Q: What is the target, and where does the binder sit?

A: It is a PIN domain-containing protein from Cytophagales, possibly just one domain of it. A 63-residue minibinder lays a strand between target segments, with a helix against the surface on either side. All structures and binding outcomes here are predictions from modeling, not measurements.

Q: The target sequence is: MNLVGLVSCFLSEITIAELVYGVENSALDRRAKNRENLNWLRSAFSDRILLIGPSFDEYARQKSLLKRLGRPVAEFDLLIGSTAITHNHTLVTRNTRDFENLDRIQLENWIN

The starting binder, our first parent, is: MKKKVFINLDQAVELYESDKKETGADDVEKFKFKSKVKLTKEDKKAILKLGKFYIDMKKSKKR

Here is the predicted structure of the unmutated complex.
Amino acid sequence: MNLVGLVSCFLSEITIAELVYGVENSALDRRAKNRENLNWLRSAFSDRILLIGPSFDEYARQKSLLKRLGRPVAEFDLLIGSTAITHNHTLVTRNTRDFENLDRIQLENWIN
Amino acid sequence: MKKKVFINLDQAVELYESDKKETGADDVEKFKFKSKVKLTKEDKKAILKLGKFYIDMKKSKKR
Repeated sequence: MNLVGLVSCFLSEITIAELVYGVENSALDRRAKNRENLNWLRSAFSDRILLIGPSFDEYARQKSLLKRLGRPVAEFDLLIGSTAITHNHTLVTRNTRDFENLDRIQLENWIN
Repeated sequence: MKKKVFINLDQAVELYESDKKETGADDVEKFKFKSKVKLTKEDKKAILKLGKFYIDMKKSKKR
């Protein structure tokens, strides 16, 4: 059995919301296939989709701090980053600059 | 490694685009993620498929 090296990769509910919107916004002749693919992805990550609700205290703290510092972050990025902080996960993103102002955020970029 | 990571959608998109450019194919086994943790074949596949799905879906709404 697997004794070593299993890594848990998690997604945000915000990512799911973006994908659901994308399915709704896609061309009619592709919408059914897009929903099928979305359903597959939700199933593949089913126990690894982090809810945003548990992050609300951290979200509020970060938003208040960033407002005082004059360094606002987009609301979805703020929720995503606060979720990562709440669960002590490293946020993996191409756009580390969008998140670097969050207090105690851990960031990586996995592009070769 | 016992690291837990939170993959943002933008990263999945960029990983897929990089794989497409580097390998010319969707072969998850050939593409090497720059990661401090070991990813299972299943996780690599899921991350790349997420990126591909998002890109393909966005193309379907306009030119």

Which binds more strongly, that parent or its L9F+D43L variant?

A: Neither; they are predicted to be equivalent. Binder Leu9 rests against target Thr15, while phenylalanine only grazes Thr15 and Glu18. Leu43 trades aspartate's salt bridge to target Arg48 for contact with Val4, Gly5, Leu6 and Cys9. Gains and losses may cancel.

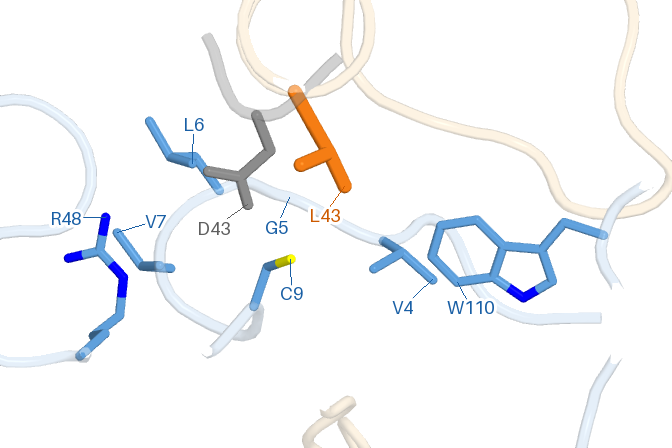
D43L near target Val4 to Val7, Cys9 and Arg48, with the old side chain gray, the new one orange and target residues blue. Each close-up shows one of several predicted models, with close polar atoms joined by dashes; the description keeps to bonds found in a majority of the models.

Q: Does L9K+D56S make a weaker binder?

A: Not weaker, just equivalent in the prediction. Lys9 leaves target Thr15 and forms a salt bridge with Glu18, while Ser56 loses aspartate's faint contact with target Arg30. The new charge pair may only repay the lost packing.

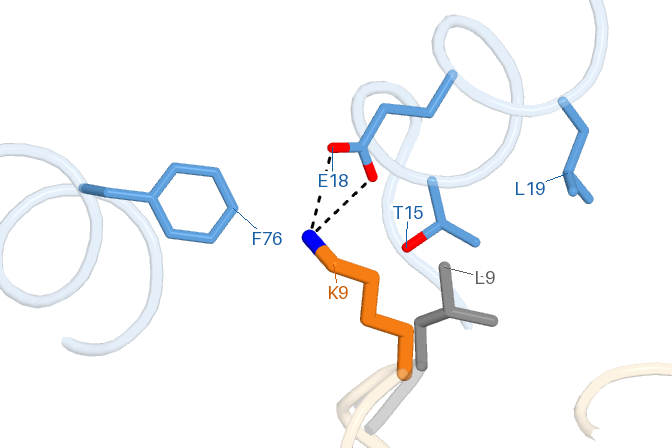
L9K beside target Thr15, Glu18, Leu19 and Phe76.

Q: True or false: S60A binds less tightly than the parent.

A: False; predicted binding is roughly equal. Near the end of the binder's second helix, Ser60 skims target Ser26 and Arg30, and alanine skims Ala27 and Arg30. The hydroxyl seems to contribute little in this parent.

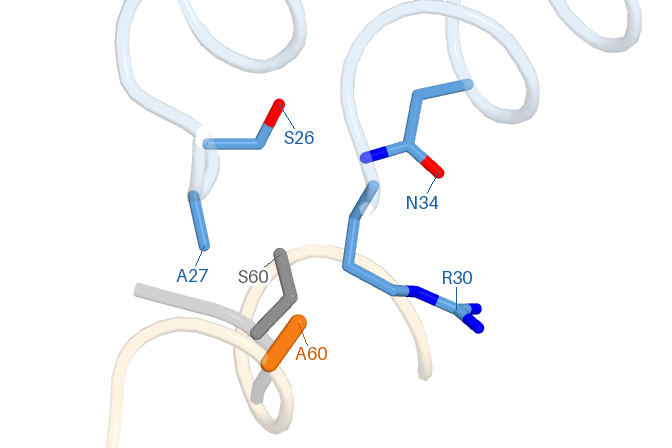
S60A beside target Ser26, Ala27, Arg30 and Asn34.

Q: Which way does affinity move with F33Y?

A: It is predicted to stay put. Either ring in this binder loop lies against target Trp110, and tyrosine's hydroxyl finds no hydrogen-bond partner on the target.

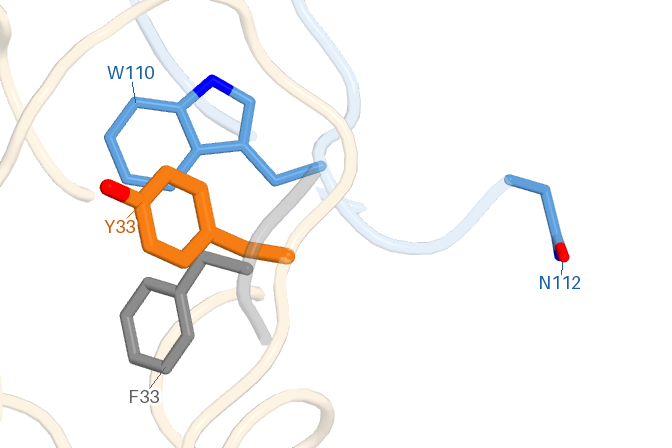
F33Y beside target Trp110 and Asn112.

Q: Could Q11L+E14P cost the binder some grip?

A: Yes, the predicted grip loosens greatly. In the binder's first helix, Gln11 touches target Val92, Thr93 and Trp110 and hydrogen-bonds to the backbone of the latter two. Glu14 touches target Ile111 and forms a salt bridge with Arg94. The variant cannot be placed reliably, so its contacts are unknown. Leucine's side chain cannot hydrogen-bond and proline disrupts helices; either or both could be responsible.

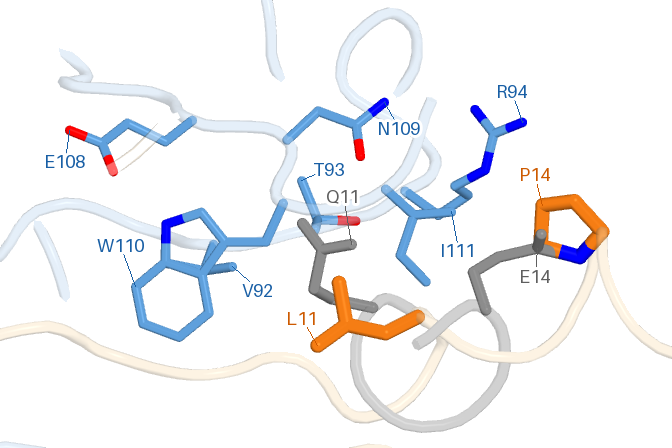
Q11L+E14P near target Val92 to Arg94 and Glu108 to Ile111.

Q: Would E14A bind less well than the parent?

A: No, it is expected to bind about as well. Alanine still touches target Arg94 and Ile111, without the salt bridge. That bridge appears dispensable, so the previous drop more likely came from the proline, the loss of Gln11, or both.

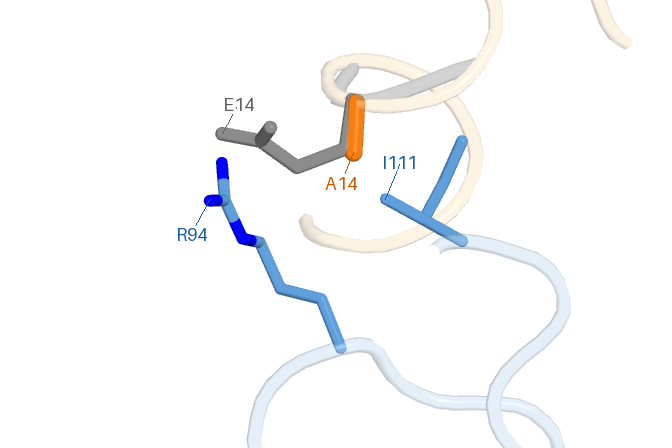
E14A beside target Arg94 and Ile111.

Q: How does Y54R rank against the parent?

A: They look equivalent in the model. Tyr54, in the binder's second helix, only brushes target Leu19, and arginine keeps no lasting contact. Binder Leu50 also loses touch with Leu19, apparently at little cost.

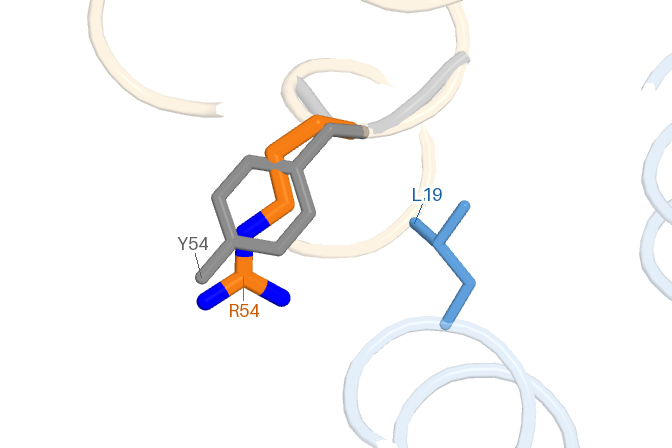
Y54R beside target Leu19.

Q: Is F31I+K38W a weaker binder?

A: No, it is predicted to be equivalent. Binder position 31 stays clear of the target with either residue. Lys38 grazes target Gly5 and Val7, whereas tryptophan lies against Gly5 and Leu6 and hydrogen-bonds to the backbone of Val4 and Val7. Binder Phe6 meanwhile loses target Phe10 and Leu11, which may offset the gain.

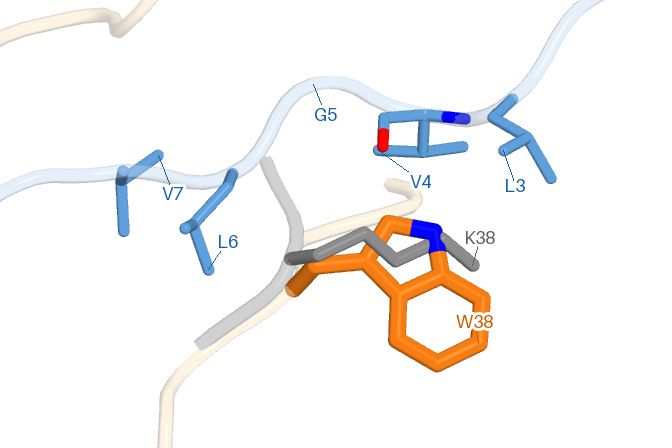
K38W beside target Leu3 to Val7.

Q: True or false: E14D binds less tightly.

A: False; computed binding is roughly equal. The shorter acid keeps the salt bridge to target Arg94 and the contact with Ile111. Glutamate, aspartate and alanine all serve similarly here.

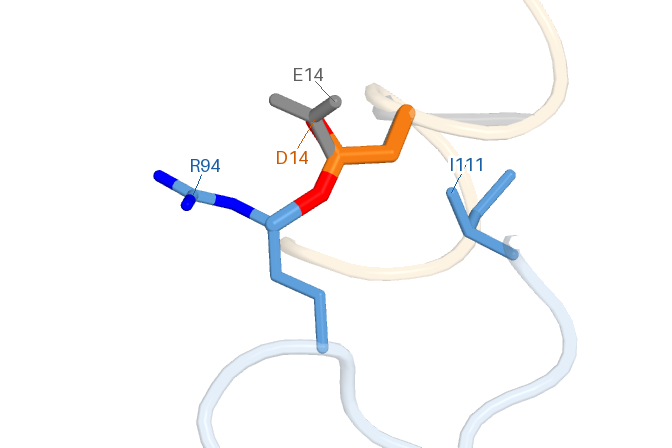
E14D beside target Arg94 and Ile111.

Q: In which direction does F6I move affinity?

A: Upward, in the prediction, and this variant becomes the parent. Position 6 lies in the binder's strand. Isoleucine keeps phenylalanine's contacts with target Leu11, Leu50, Thr83, Ala84 and Leu91, and the backbone hydrogen bonds to Thr90 and Val92. It gives up Phe10, Ser12 and Ile80 and adds His89. Smaller and beta-branched, it probably suits both the strand and this largely hydrophobic pocket better, despite its shorter reach.

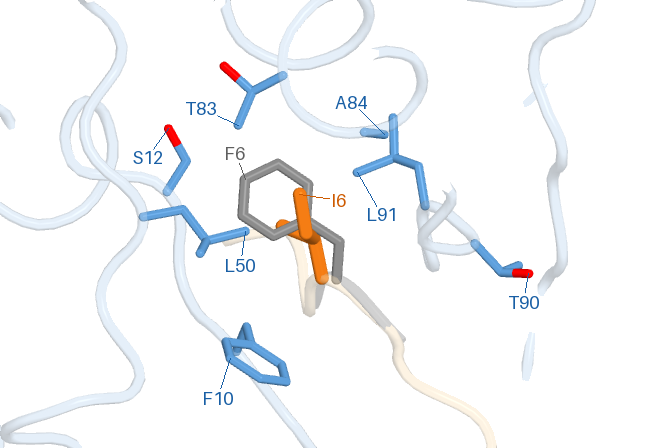
F6I among target Phe10, Ser12, Leu50, Thr83, Ala84, Thr90 and Leu91.

Q: Could N8I+L39W loosen the grip?

A: Yes, the modeled grip loosens, so the F6I parent stays. Just past the binder's strand, Ile8 keeps asparagine's backbone bond to target Val92 and contact with Thr93, and adds Ile80 and Phe99. In a binder loop, Trp39 stays against target Trp110 but exchanges Val7 for Cys9. Binder Ile7 loses target Val92. The added bulk may disturb the strand's fit, but neither mutation can be singled out.

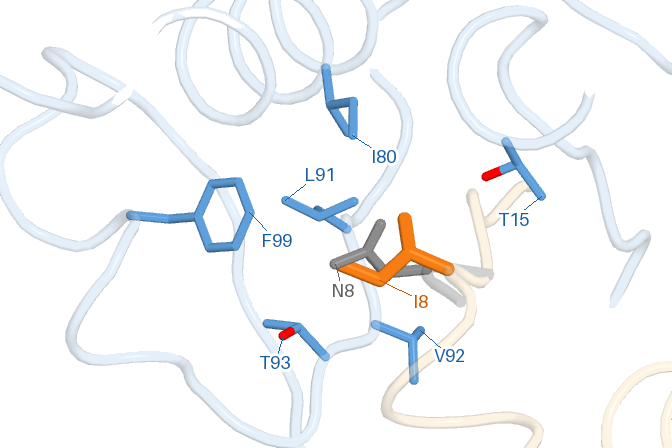
N8I among target Thr15, Ile80, Leu91 to Thr93 and Phe99.

Q: Would D43E+M57L bind less well than the parent?

A: No, it is predicted to bind better, and both mutations join F6I in the new parent. Asp43 has a salt bridge with target Arg48. The longer glutamate instead lies along target Leu6 to Cys9, hydrogen-bonding to the backbone of Val7, Ser8 and Cys9, where amide groups would suit a carboxylate. Further along the same helix, Leu57 keeps methionine's contacts with target Leu19, Gly22, Val23 and Asn34, using a less flexible side chain. Either change could contribute, and neither is tested alone.

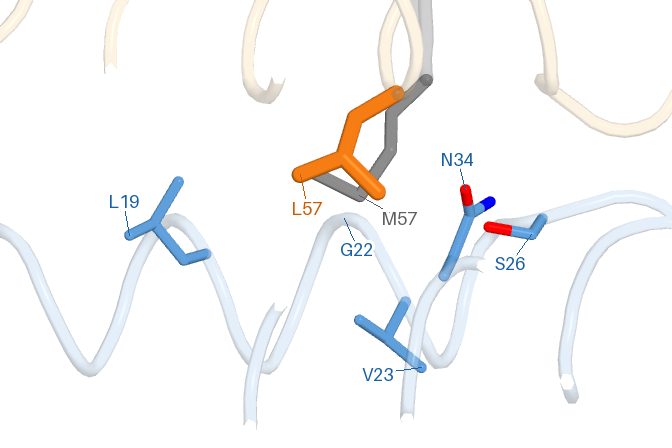
M57L among target Leu19, Gly22, Val23, Ser26 and Asn34.

Q: Which binds more strongly, K2P+S60D or the parent?

A: Neither, by prediction. Proline removes binder Lys2's contact with target Val7. In this parent, Ser60 touches target Ser26 and Arg30 and hydrogen-bonds to Asn34 and the Ala27 backbone. Aspartate keeps those bonds, loses Ser26 and adds a salt bridge to Arg30. The two mutations could be neutral or could offset each other.

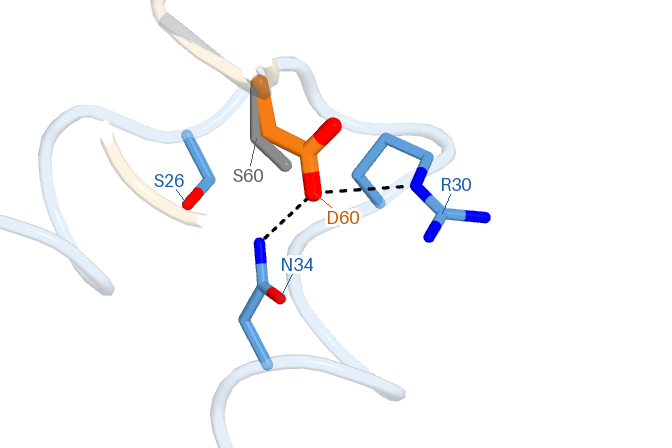
S60D beside target Ser26, Arg30 and Asn34.

Q: Does R63Q weaken binding?

A: No, predicted binding is equivalent. The binder's last residue has no persistent target contact as arginine or glutamine, so its charge probably matters little.

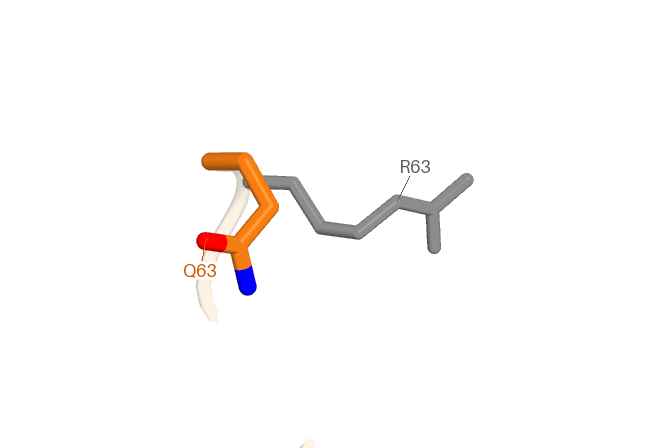
R63Q, with no target residue near enough to be drawn.

Q: True or false: S60D alone binds less tightly than the parent.

A: False; modeled binding is roughly equal. Aspartate again keeps serine's hydrogen bonds and pairs with target Arg30. That bridge brings no net gain, perhaps because water competes for it, and K2P therefore looks roughly neutral too.

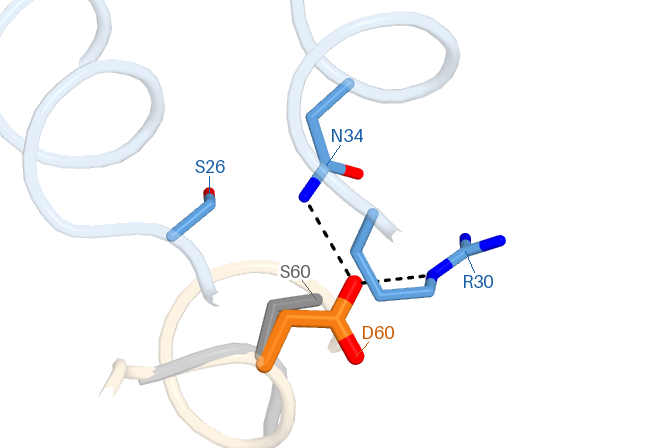
S60D with target Ser26, Arg30 and Asn34.

Q: Which way does affinity go with L39F?

A: Downward, in the model, so the parent stays. Binder Leu39 rests against target Trp110. Phenylalanine keeps that contact and reaches Cys9, while binder Glu43 loses its packing against target Val7, and binder Lys36 loses target Glu108. A ring here may crowd the target's N-terminal loop. That also fits the earlier drop with Trp39, without clearing N8I.

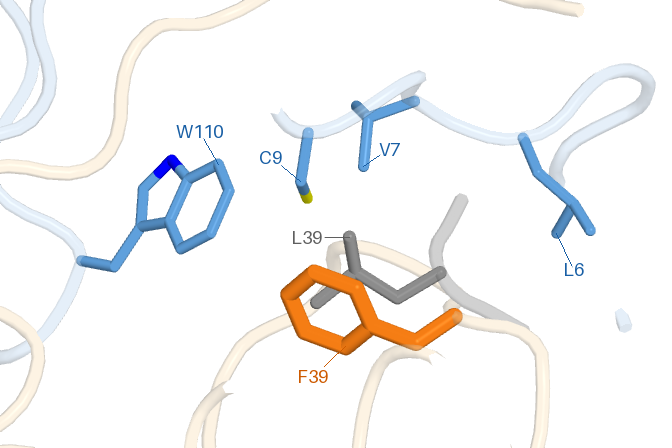
L39F beside target Leu6, Val7, Cys9 and Trp110.

Q: Which design comes out best overall?

A: F6I+D43E+M57L, which is predicted to bind far better than the start, with a confidently modeled interface. Its sequence is: MKKKVIINLDQAVELYESDKKETGADDVEKFKFKSKVKLTKEEKKAILKLGKFYIDLKKSKKR

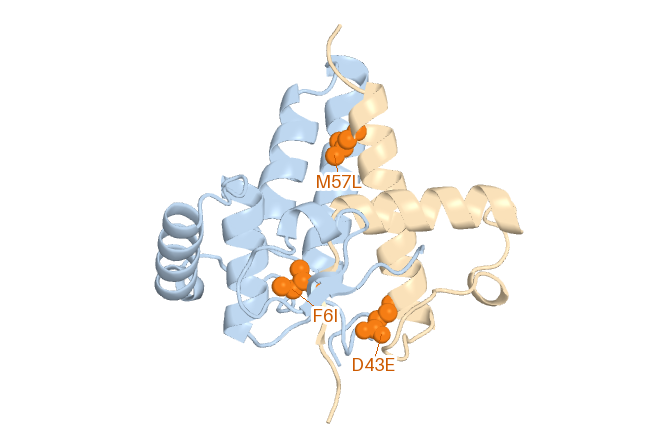
The final complex, with the target pale blue, the binder pale orange and side chains differing from the start as orange spheres.

Q: What does this target want from a binder?

A: The predictions favor a strand, binder Lys4 to Ile7, whose backbone pairs with target Ser8, Phe10, Thr90 and Val92. Its side chains at 5 to 7 are hydrophobic, with isoleucine preferred to phenylalanine at 6. In the first helix, polar Asp10 and Gln11 supply hydrogen bonds around target Thr93 to Asn95 and Trp110, though neither is varied alone.

In the second helix, the favored combination is glutamate at 43, reaching the backbone of target Val7 to Cys9, and leucine at 57. Binder Phe53 and Leu57 cover the patch around target Leu19. Beside target Trp110, the models prefer leucine at binder position 39.

They argue against aromatic bulk at 39, and against leucine at 11 combined with proline at 14. Binder positions 33, 54, 60 and 63 tolerate the substitutions tried, and salt bridges from 9, 14 or 60 show no predicted advantage. Fit appears to matter more than added contacts.